Scientist: The target is a transcriptional regulator, possibly just one domain of it: MTSPAPLPSRLIGVTDRIPPSLSLLRGPSQGAVRLPLRLAWSGLTEFDVADARQRLTLYRTLMDCGQLDDIVRYVNAALFRRDWPRIRRLTARRVVAVWERRLPELTA

The starting nanobody, numbered sequentially rather than by an antibody scheme, is: QLQLVESGGGLVQAGGSLRLSCTASGSFLNSGWFRQGPGKEREFVAYILRSRGRLYYADSVKGRFTISRDNAKNTLYLQMNSLKSEDTAVYYCAAESYALYVALVWGKGTRVTVSS

Predicted complex (target, then binder):
């Protein structure tokens, strides 16, 4: 009796953290975002979403360390799509490939 | 190759209910439902994570639709209550499989028409 091999844990964790669609995202388009302490490993907990540099740091932190719930809560779809060219240049190619394969609208 | 087949679509009056099913040819990982209304882009409806059973819903359906899965039958469900004319769409099942790594496998769709 045979069954399909389970997906390795590290691969499951990667896809579990990537939204199935940008339309799931509920983050604000302006104002401040305060991250929970578990995500504030740099010491900075508050980000002005209107500031492009702070927003870039926020979104990259969420991609690196956030669970899907965090990404849904704090990332704005339109801003993320707008920021994506900058984010992809600053992100490891393997990670970029995973996100772009899951969310082809990022490159549309 | 994971294959997904949706069923349960049809014509229903506004305020009514309908239950969609998506039968998979084998086990699948995270999965969900999307829909495409006339002249619109495909949009997210509901998603369920395999590992913890965490559920996500589009705002437009929250409180009216319930996603669930039956692992013994390799089947994903969408219970749709309090249907509105704007719910008219082709509904697609989507699931993650080992073979495609990160990309979703898609069903052919099942049409739901909500008449007023």
């Amino acid at each position: 009796m045979t069954s399909p091999a389970p997906l390795p844990s590290r691969l499951i964790g990667v896809t579990d953290r990537i939204p199935p669609s940008l339309s799931l995202l509920r983050g604000p388009s302006q104002g401040a975002v305060r991250l929970p302490l578990r995500l504030a490993w740099s010491g900075l907990t508050e980000f002005d979403v209107a500031d492009a540099r702070q927003r870039l740091t926020l979104y990259r932190t969420l991609m690196d360390c956030g669970q899907l719930d965090d990404i849904v809560r704090y990332v704005n779809a339109a801003l993320f799509r707008r920021d994506w060219p900058r984010i992809r240049r600053l992100t490891a190619r393997r990670v970029v490939a995973v996100w772009e394969r899951r969310l082809p609208e990022l490159t549309a | 190759q994971l294959q997904l087949v949706e069923s349960g679509g049809g014509l229903v009056q506004a305020g009514g209910s309908l239950r969609l099913s998506c039968t998979a040819s084998g086990s699948f990982l995270n999965s969900g439902w999307f829909r495409q209304g006339p002249g619109k882009e495909r949009e997210f409806v509901a998603y369920i994570l395999r590992s913890r059973g965490r559920l996500y819903y589009a705002d437009s359906v929250k409180g009216r639709f319930t996603i669930s899965r039956d692992n013994a039958k390799n089947t994903l469900y969408l219970q749709m209550n309090s249907l509105k004319s704007e719910d008219t769409a082709v509904y697609y099942c989507a699931a993650e499989s080992y073979a495609l790594y990160v990309a979703l496998v898609w069903g052919k769709g099942t049409r739901v028409t909500v008449s007023s």

Colleague: All the structures and binding effects we discuss are computed predictions, not laboratory measurements.

Scientist: Should I prioritize Y56->S when choosing which binders to make?

Colleague: No, predicted binding falls sharply. The binder's Y56 rests against target helix residues L24, L68 and D69, and hydrogen bonds to D69. With serine, the model finds no reliable way to seat the binder. Such a small, polar side chain probably leaves the two leucines uncovered.

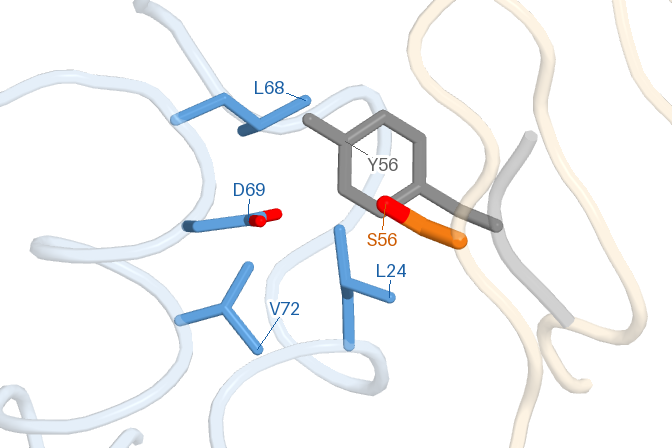
Y56->S beside target L24, L68, D69 and V72, with the old side chain gray, the new one orange and target residues blue. The close-ups each come from a single predicted structure, whose polar contacts are dashed; the description keeps to bonds found in a majority of the models.

Scientist: With Y47->I, is binding to the target tightened or loosened?

Colleague: Loosened a great deal, by the look of the prediction. The binder's Y47 touches target loop residue P20 and hydrogen bonds to target R102. Isoleucine has neither the ring nor the hydroxyl, and the binder's placement becomes uncertain, so I can't say from this step which loss matters more.

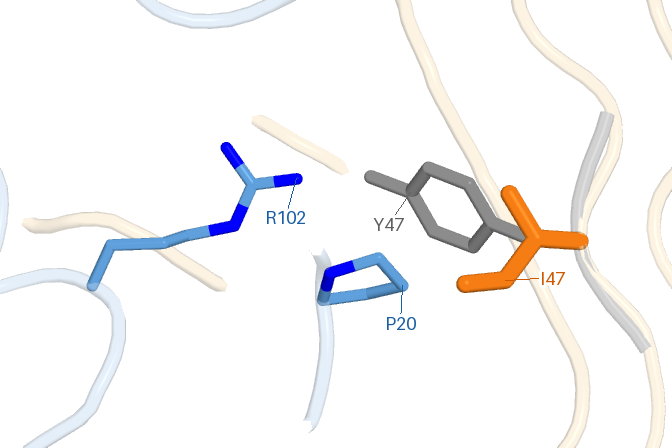
Y47->I, overlaid on the earlier design's pose, with target P20 and R102.

Scientist: What's the binding outcome of Y56->V?

Colleague: No meaningful shift is predicted, so the starting design remains the baseline. Valine keeps the contact with target L24 but gives up L68 and D69. Elsewhere, binder Y101 picks up target L7, binder V102 leaves target R101, and binder Y47 loses its hydrogen bond to target R102. That suggests hydrophobic cover for L24 matters more than either tyrosine's hydrogen bond.

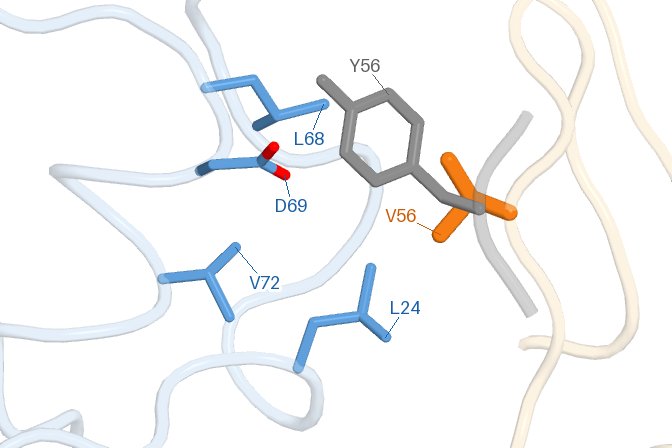
Y56->V with target L24, L68, D69 and V72.

Scientist: Rate Y56->A as positive, negative, or null for affinity.

Colleague: Strongly negative, the prediction says. As with serine, no dependable bound arrangement emerges. Alanine is nonpolar, but its lone methyl group is presumably too short to cover target L24 as valine and tyrosine do.

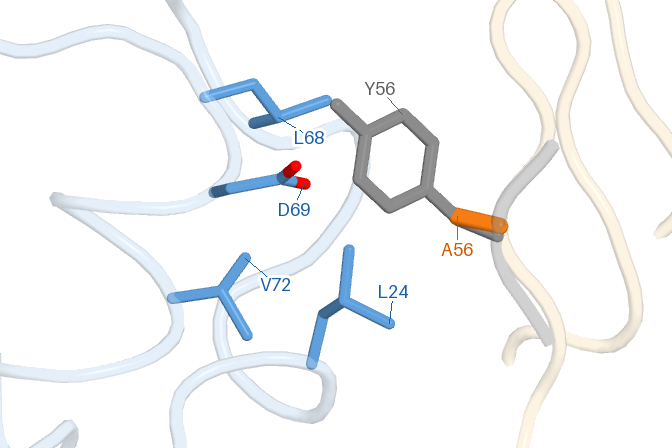
Y56->A with target L24, L68, D69 and V72.

Scientist: Tell me plainly whether S31->M helps or harms binding.

Colleague: Neither, really, in the model, and the change is not kept. Binder position 31 makes no consistent contact with the target as serine or methionine. Binder F34 does gain target S21, and binder Y47 gains target L68, but with no clear benefit.

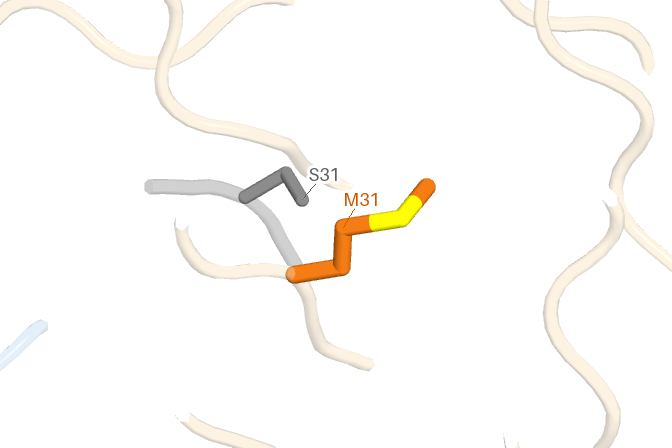
S31->M, with no target residue near enough to be drawn.

Scientist: Does binding survive Y56->H intact?

Colleague: No, it is predicted to weaken. Histidine still touches target L68 and hydrogen bonds to D69, but loses L24. The surroundings shift too: the binder gains contacts around target P20, S21 and S23, while its F44 leaves P20 and its hydrogen bonds to target T15 and R102 disappear. Set beside valine, this again points to L24 as the more valuable partner.

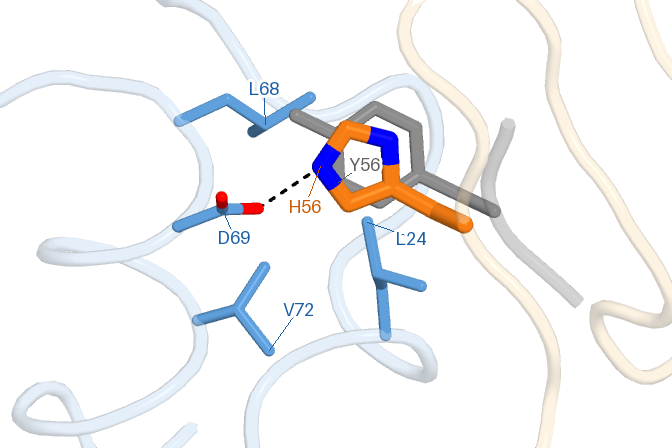
Y56->H with target L24, L68, D69 and V72.

Scientist: Should S51->R be a priority for making?

Colleague: Yes, predicted binding rises, and this becomes the baseline. The binder's S51 hydrogen bonds to target D16, whereas arginine only grazes it. A positive charge near that acidic helix residue may be favorable, but the direct contacts don't explain the gain.

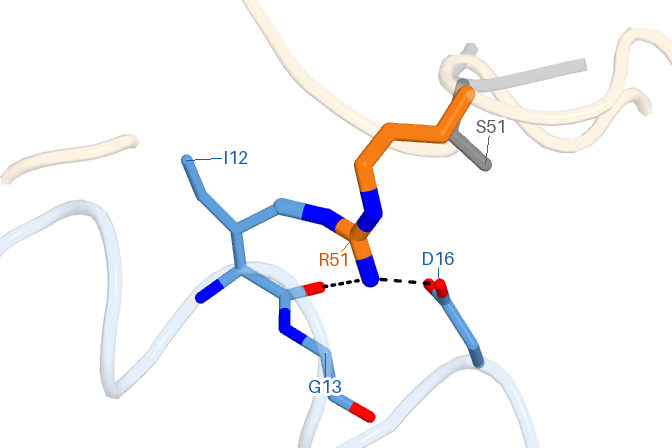
S51->R with target I12, G13 and D16.

Scientist: Does L104->F tighten or loosen binding?

Colleague: It tightens it, going by the model, and joins R51 in the baseline. The binder's L104 lies against target R102. Phenylalanine keeps that contact and also reaches target P20, which binder F34 gains as a contact in this comparison too. A flat aromatic ring suits both a proline ring and an arginine side chain, which may account for the improvement.

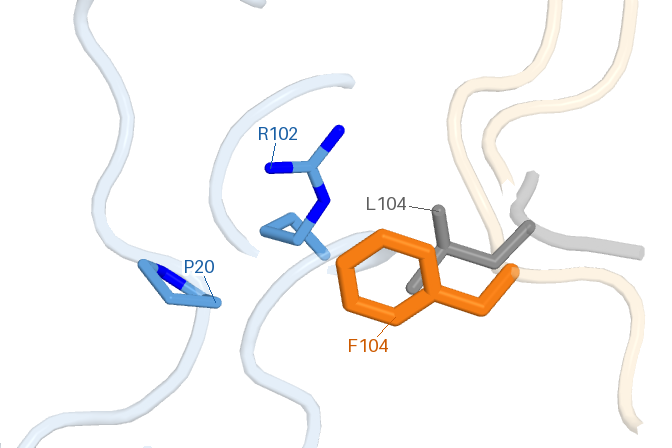
L104->F with target P20 and R102.

Scientist: What does Y56->K do to binding?

Colleague: It brings a large predicted reduction. Lysine still lies along target L24, L68 and D69, and even forms a salt bridge with D69, though binder E96 loses its hydrogen bond to target T15. My inference is that partly burying a charge beside two leucines costs more than the salt bridge repays. Tyrosine stays.

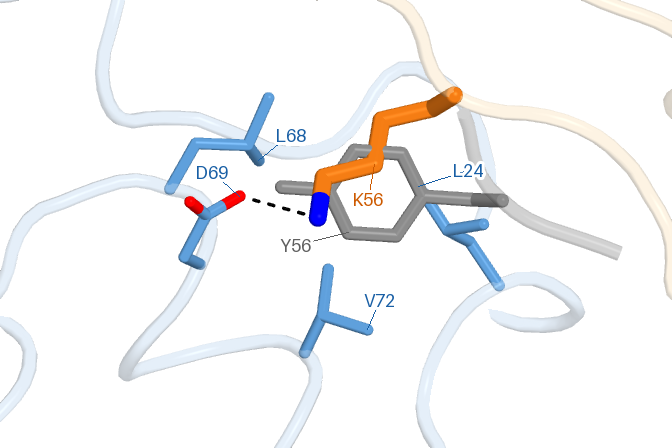
Y56->K with target L24, L68, D69 and V72.

Scientist: Is Y101->L positive, negative, or null for affinity?

Colleague: Null, most likely, as computed on this baseline. The binder's Y101 only brushes the target's R101 here, and leucine settles against target L11 instead. Pairing two leucines is chemically reasonable, but it gives no clear advantage, so the baseline stands.

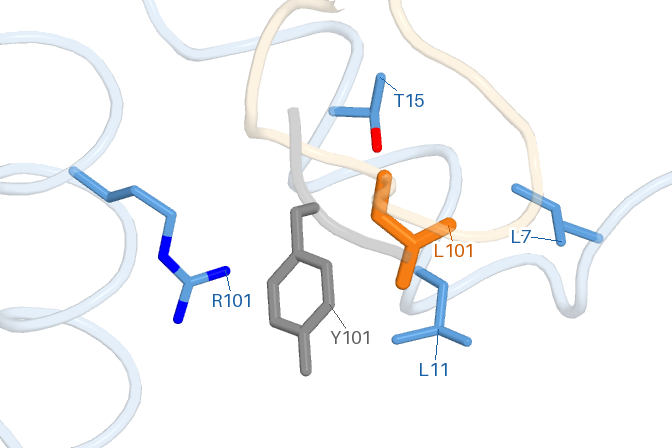
Y101->L with target L7, L11, T15 and R101.

Scientist: Plainly, does V102->H help or harm?

Colleague: Neither, according to the prediction, so it is left out. The binder's V102 sits against target T15, V98 and R101, with a backbone hydrogen bond to target R102. Histidine keeps T15 and V98 and trades the arginines for target L7, while binder L100 and Y101 reach target P4 and A5. The gains and losses appear to cancel.

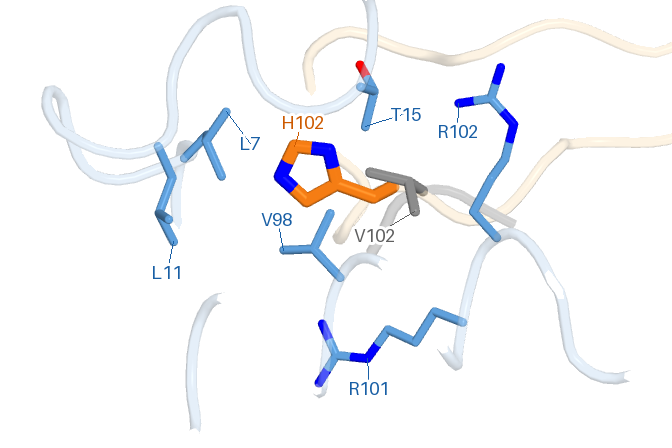
V102->H with target L7, L11, T15, V98, R101 and R102.

Scientist: Does binding come through F104->Y intact?

Colleague: Yes, intact in the model but no better, so the binder keeps F104. Tyrosine stays against target R102 and adds a hydrogen bond to it, but loses target P20. Either aromatic ring seems to serve, perhaps because the new bond makes up for the lost proline contact.

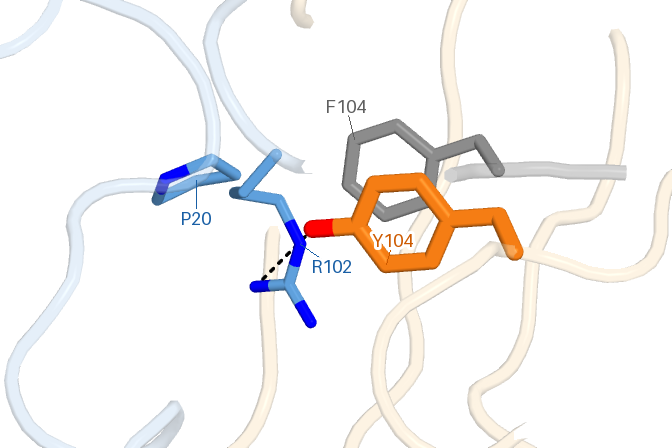
F104->Y with target P20 and R102.

Scientist: Would you prioritize N30->K?

Colleague: No, binding is expected to fall. The binder's N30 hydrogen bonds to target D16. Lysine makes a salt bridge there and a hydrogen bond to target T15, and binder L49, R50 and R54 add contacts with target D16 or D69. However, binder E96 loses its own hydrogen bond to T15. Lysine may be displacing a better partner, or crowding an already positive part of the binder.

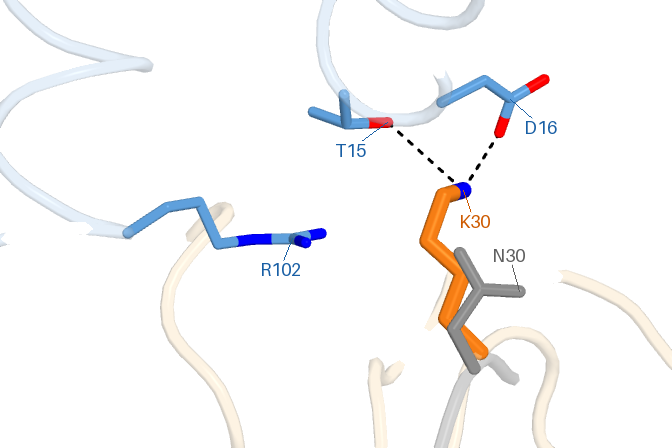
N30->K with target T15, D16 and R102.

Scientist: With V102->G, is binding tighter or looser?

Colleague: Tighter, by the look of the model, and G102 enters the baseline. Glycine gives up valine's contacts with target T15, V98 and R101 but retains the backbone hydrogen bond to target R102. Next door, binder Y101 gains a backbone hydrogen bond to target R101. Glycine's small size and flexibility probably let this binder loop fit the target helix better.

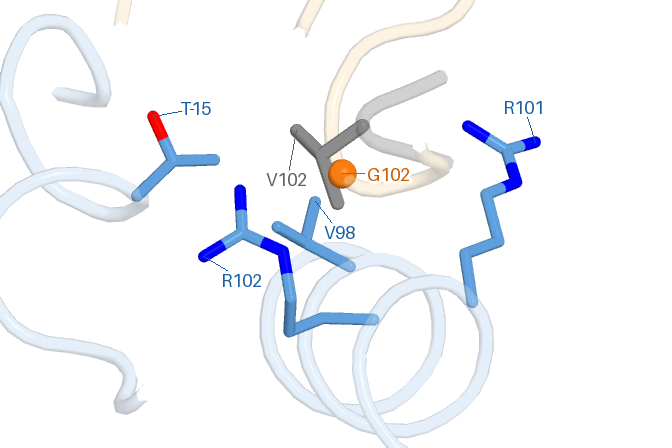
V102->G with target T15, V98, R101 and R102.

Scientist: What's the outcome of going back with R51->S?

Colleague: No meaningful shift in computed binding, and the baseline keeps R51. By now that arginine forms a salt bridge with target D16, which serine hardly reaches. The contacts don't explain why losing it costs so little. Arginine's earlier advantage may depend on the rest of the binder.

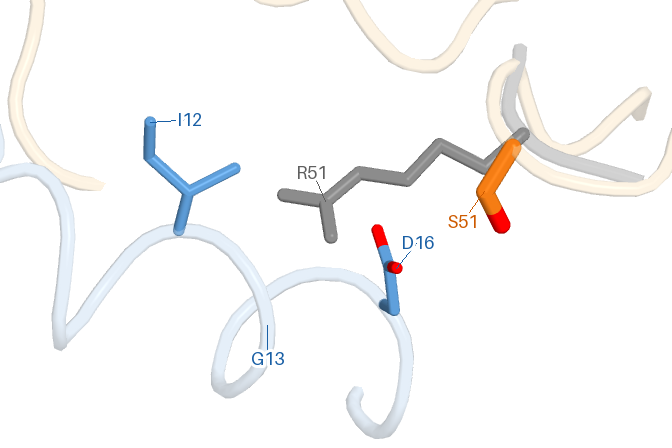
R51->S with target I12, G13 and D16.

Scientist: Rate Y101->L for affinity on the present baseline: positive, negative, or null?

Colleague: Positive, the model suggests, and it is carried forward. The binder's Y101 touches target L7, whereas leucine nestles against target L11 and I12 and preserves the backbone hydrogen bond to target R101. Binder L29, R52 and L100 gain contacts with target I12, Q67 and R101 respectively, though binder E96 loses its packing against target R102.

The only difference from the earlier, neutral step with leucine is G102 in the binder. Glycine plausibly gives the loop the freedom to seat leucine on this hydrophobic patch.

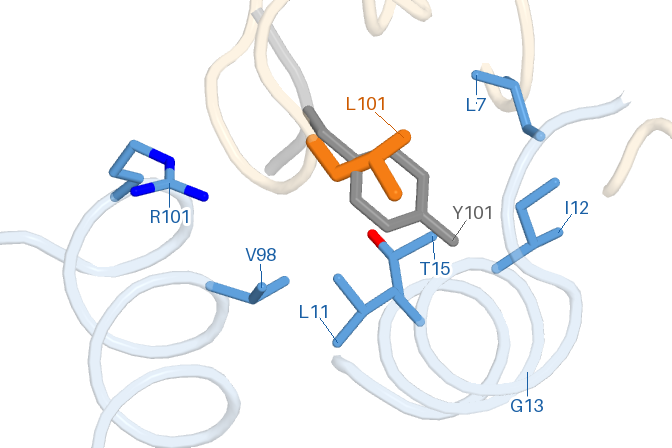
Y101->L with target residues including L7, L11, I12 and R101.

Scientist: Does L100->A help binding or harm it?

Colleague: Neither, really, as modelled, and leucine stays. The binder's L100 leans on target R101, while alanine scarcely meets it. That side-chain contact appears to contribute little.

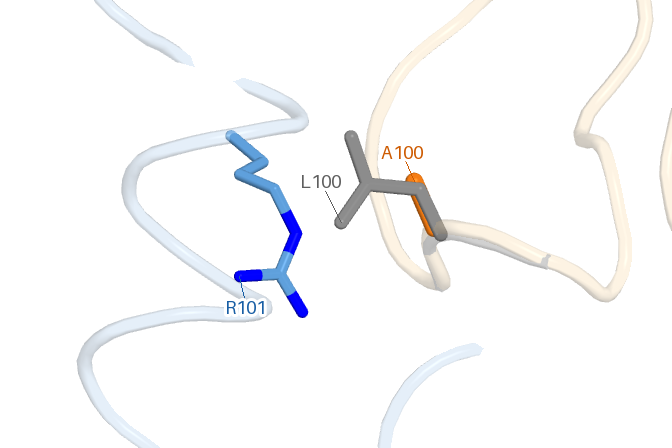
L100->A with target R101.

Scientist: Does binding survive R52->T?

Colleague: Yes, it is predicted to be about the same, and the baseline is unchanged. The binder's R52 hydrogen bonds to target loop residue Q67, and threonine has no lasting contact. Binder L101 gains target L7, while binder L49 leaves target D16. The bond to Q67 looks dispensable.

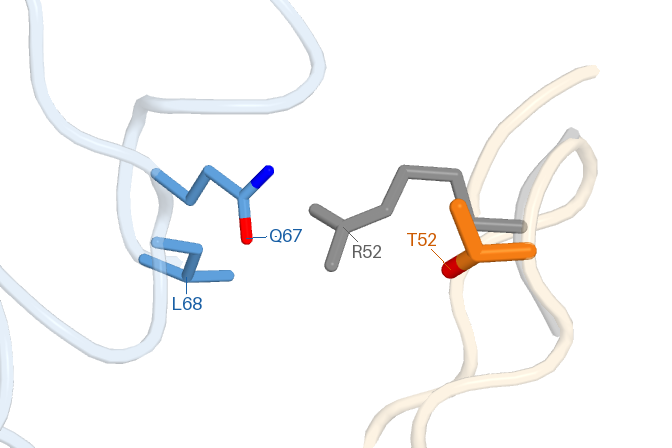
R52->T with target Q67 and L68.

Scientist: Which design ranks best overall?

Colleague: The one carrying S51->R, Y101->L, V102->G and L104->F. It is predicted to bind far better than the start, and its interface is modelled with confidence.

Its sequence is: QLQLVESGGGLVQAGGSLRLSCTASGSFLNSGWFRQGPGKEREFVAYILRRRGRLYYADSVKGRFTISRDNAKNTLYLQMNSLKSEDTAVYYCAAESYALLGAFVWGKGTRVTVSS

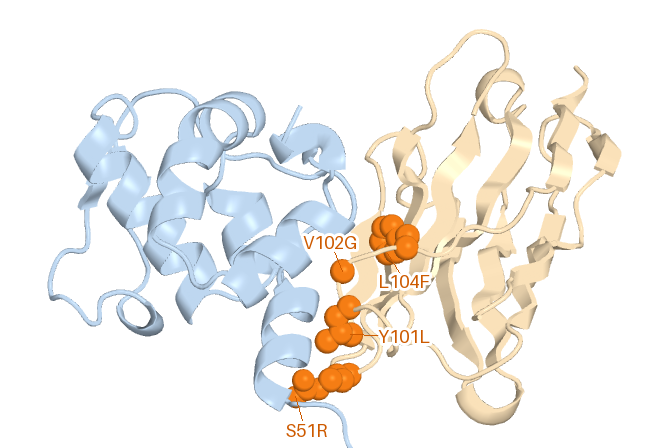
The whole final complex, with the target pale blue, the binder pale orange and the side chains that differ from the start as orange spheres.

Scientist: So what does this target want from a binder?

Colleague: The predictions favor uncharged, hydrophobic cover for target P20, L24 and L68. Binder position 56 needs enough bulk to reach L24, which tyrosine or valine supplies. Position 47 prefers tyrosine to isoleucine, and position 104 does best with an aromatic ring against target R102. Binder F34 and F44 also cover P20, though no step varies them.

Along the target helices, the predictions favor glycine at binder position 102 together with leucine at 101, giving backbone hydrogen bonds to target R101 and R102 and hydrophobic contact with L11 and I12. Near target D16, they favor asparagine over lysine at binder position 30, while arginine at 51 helps in one setting and is optional in another. Binder R54, D59 and E96 form salt bridges with target D69, R26 and R102, but their individual worth is untested.

The predictions argue against serine, alanine, histidine or lysine at binder position 56, and against assuming that an extra salt bridge will help, since both lysine changes make one and fare worse. Binder positions 31, 52 and 100 tolerate the changes tried without any clear gain.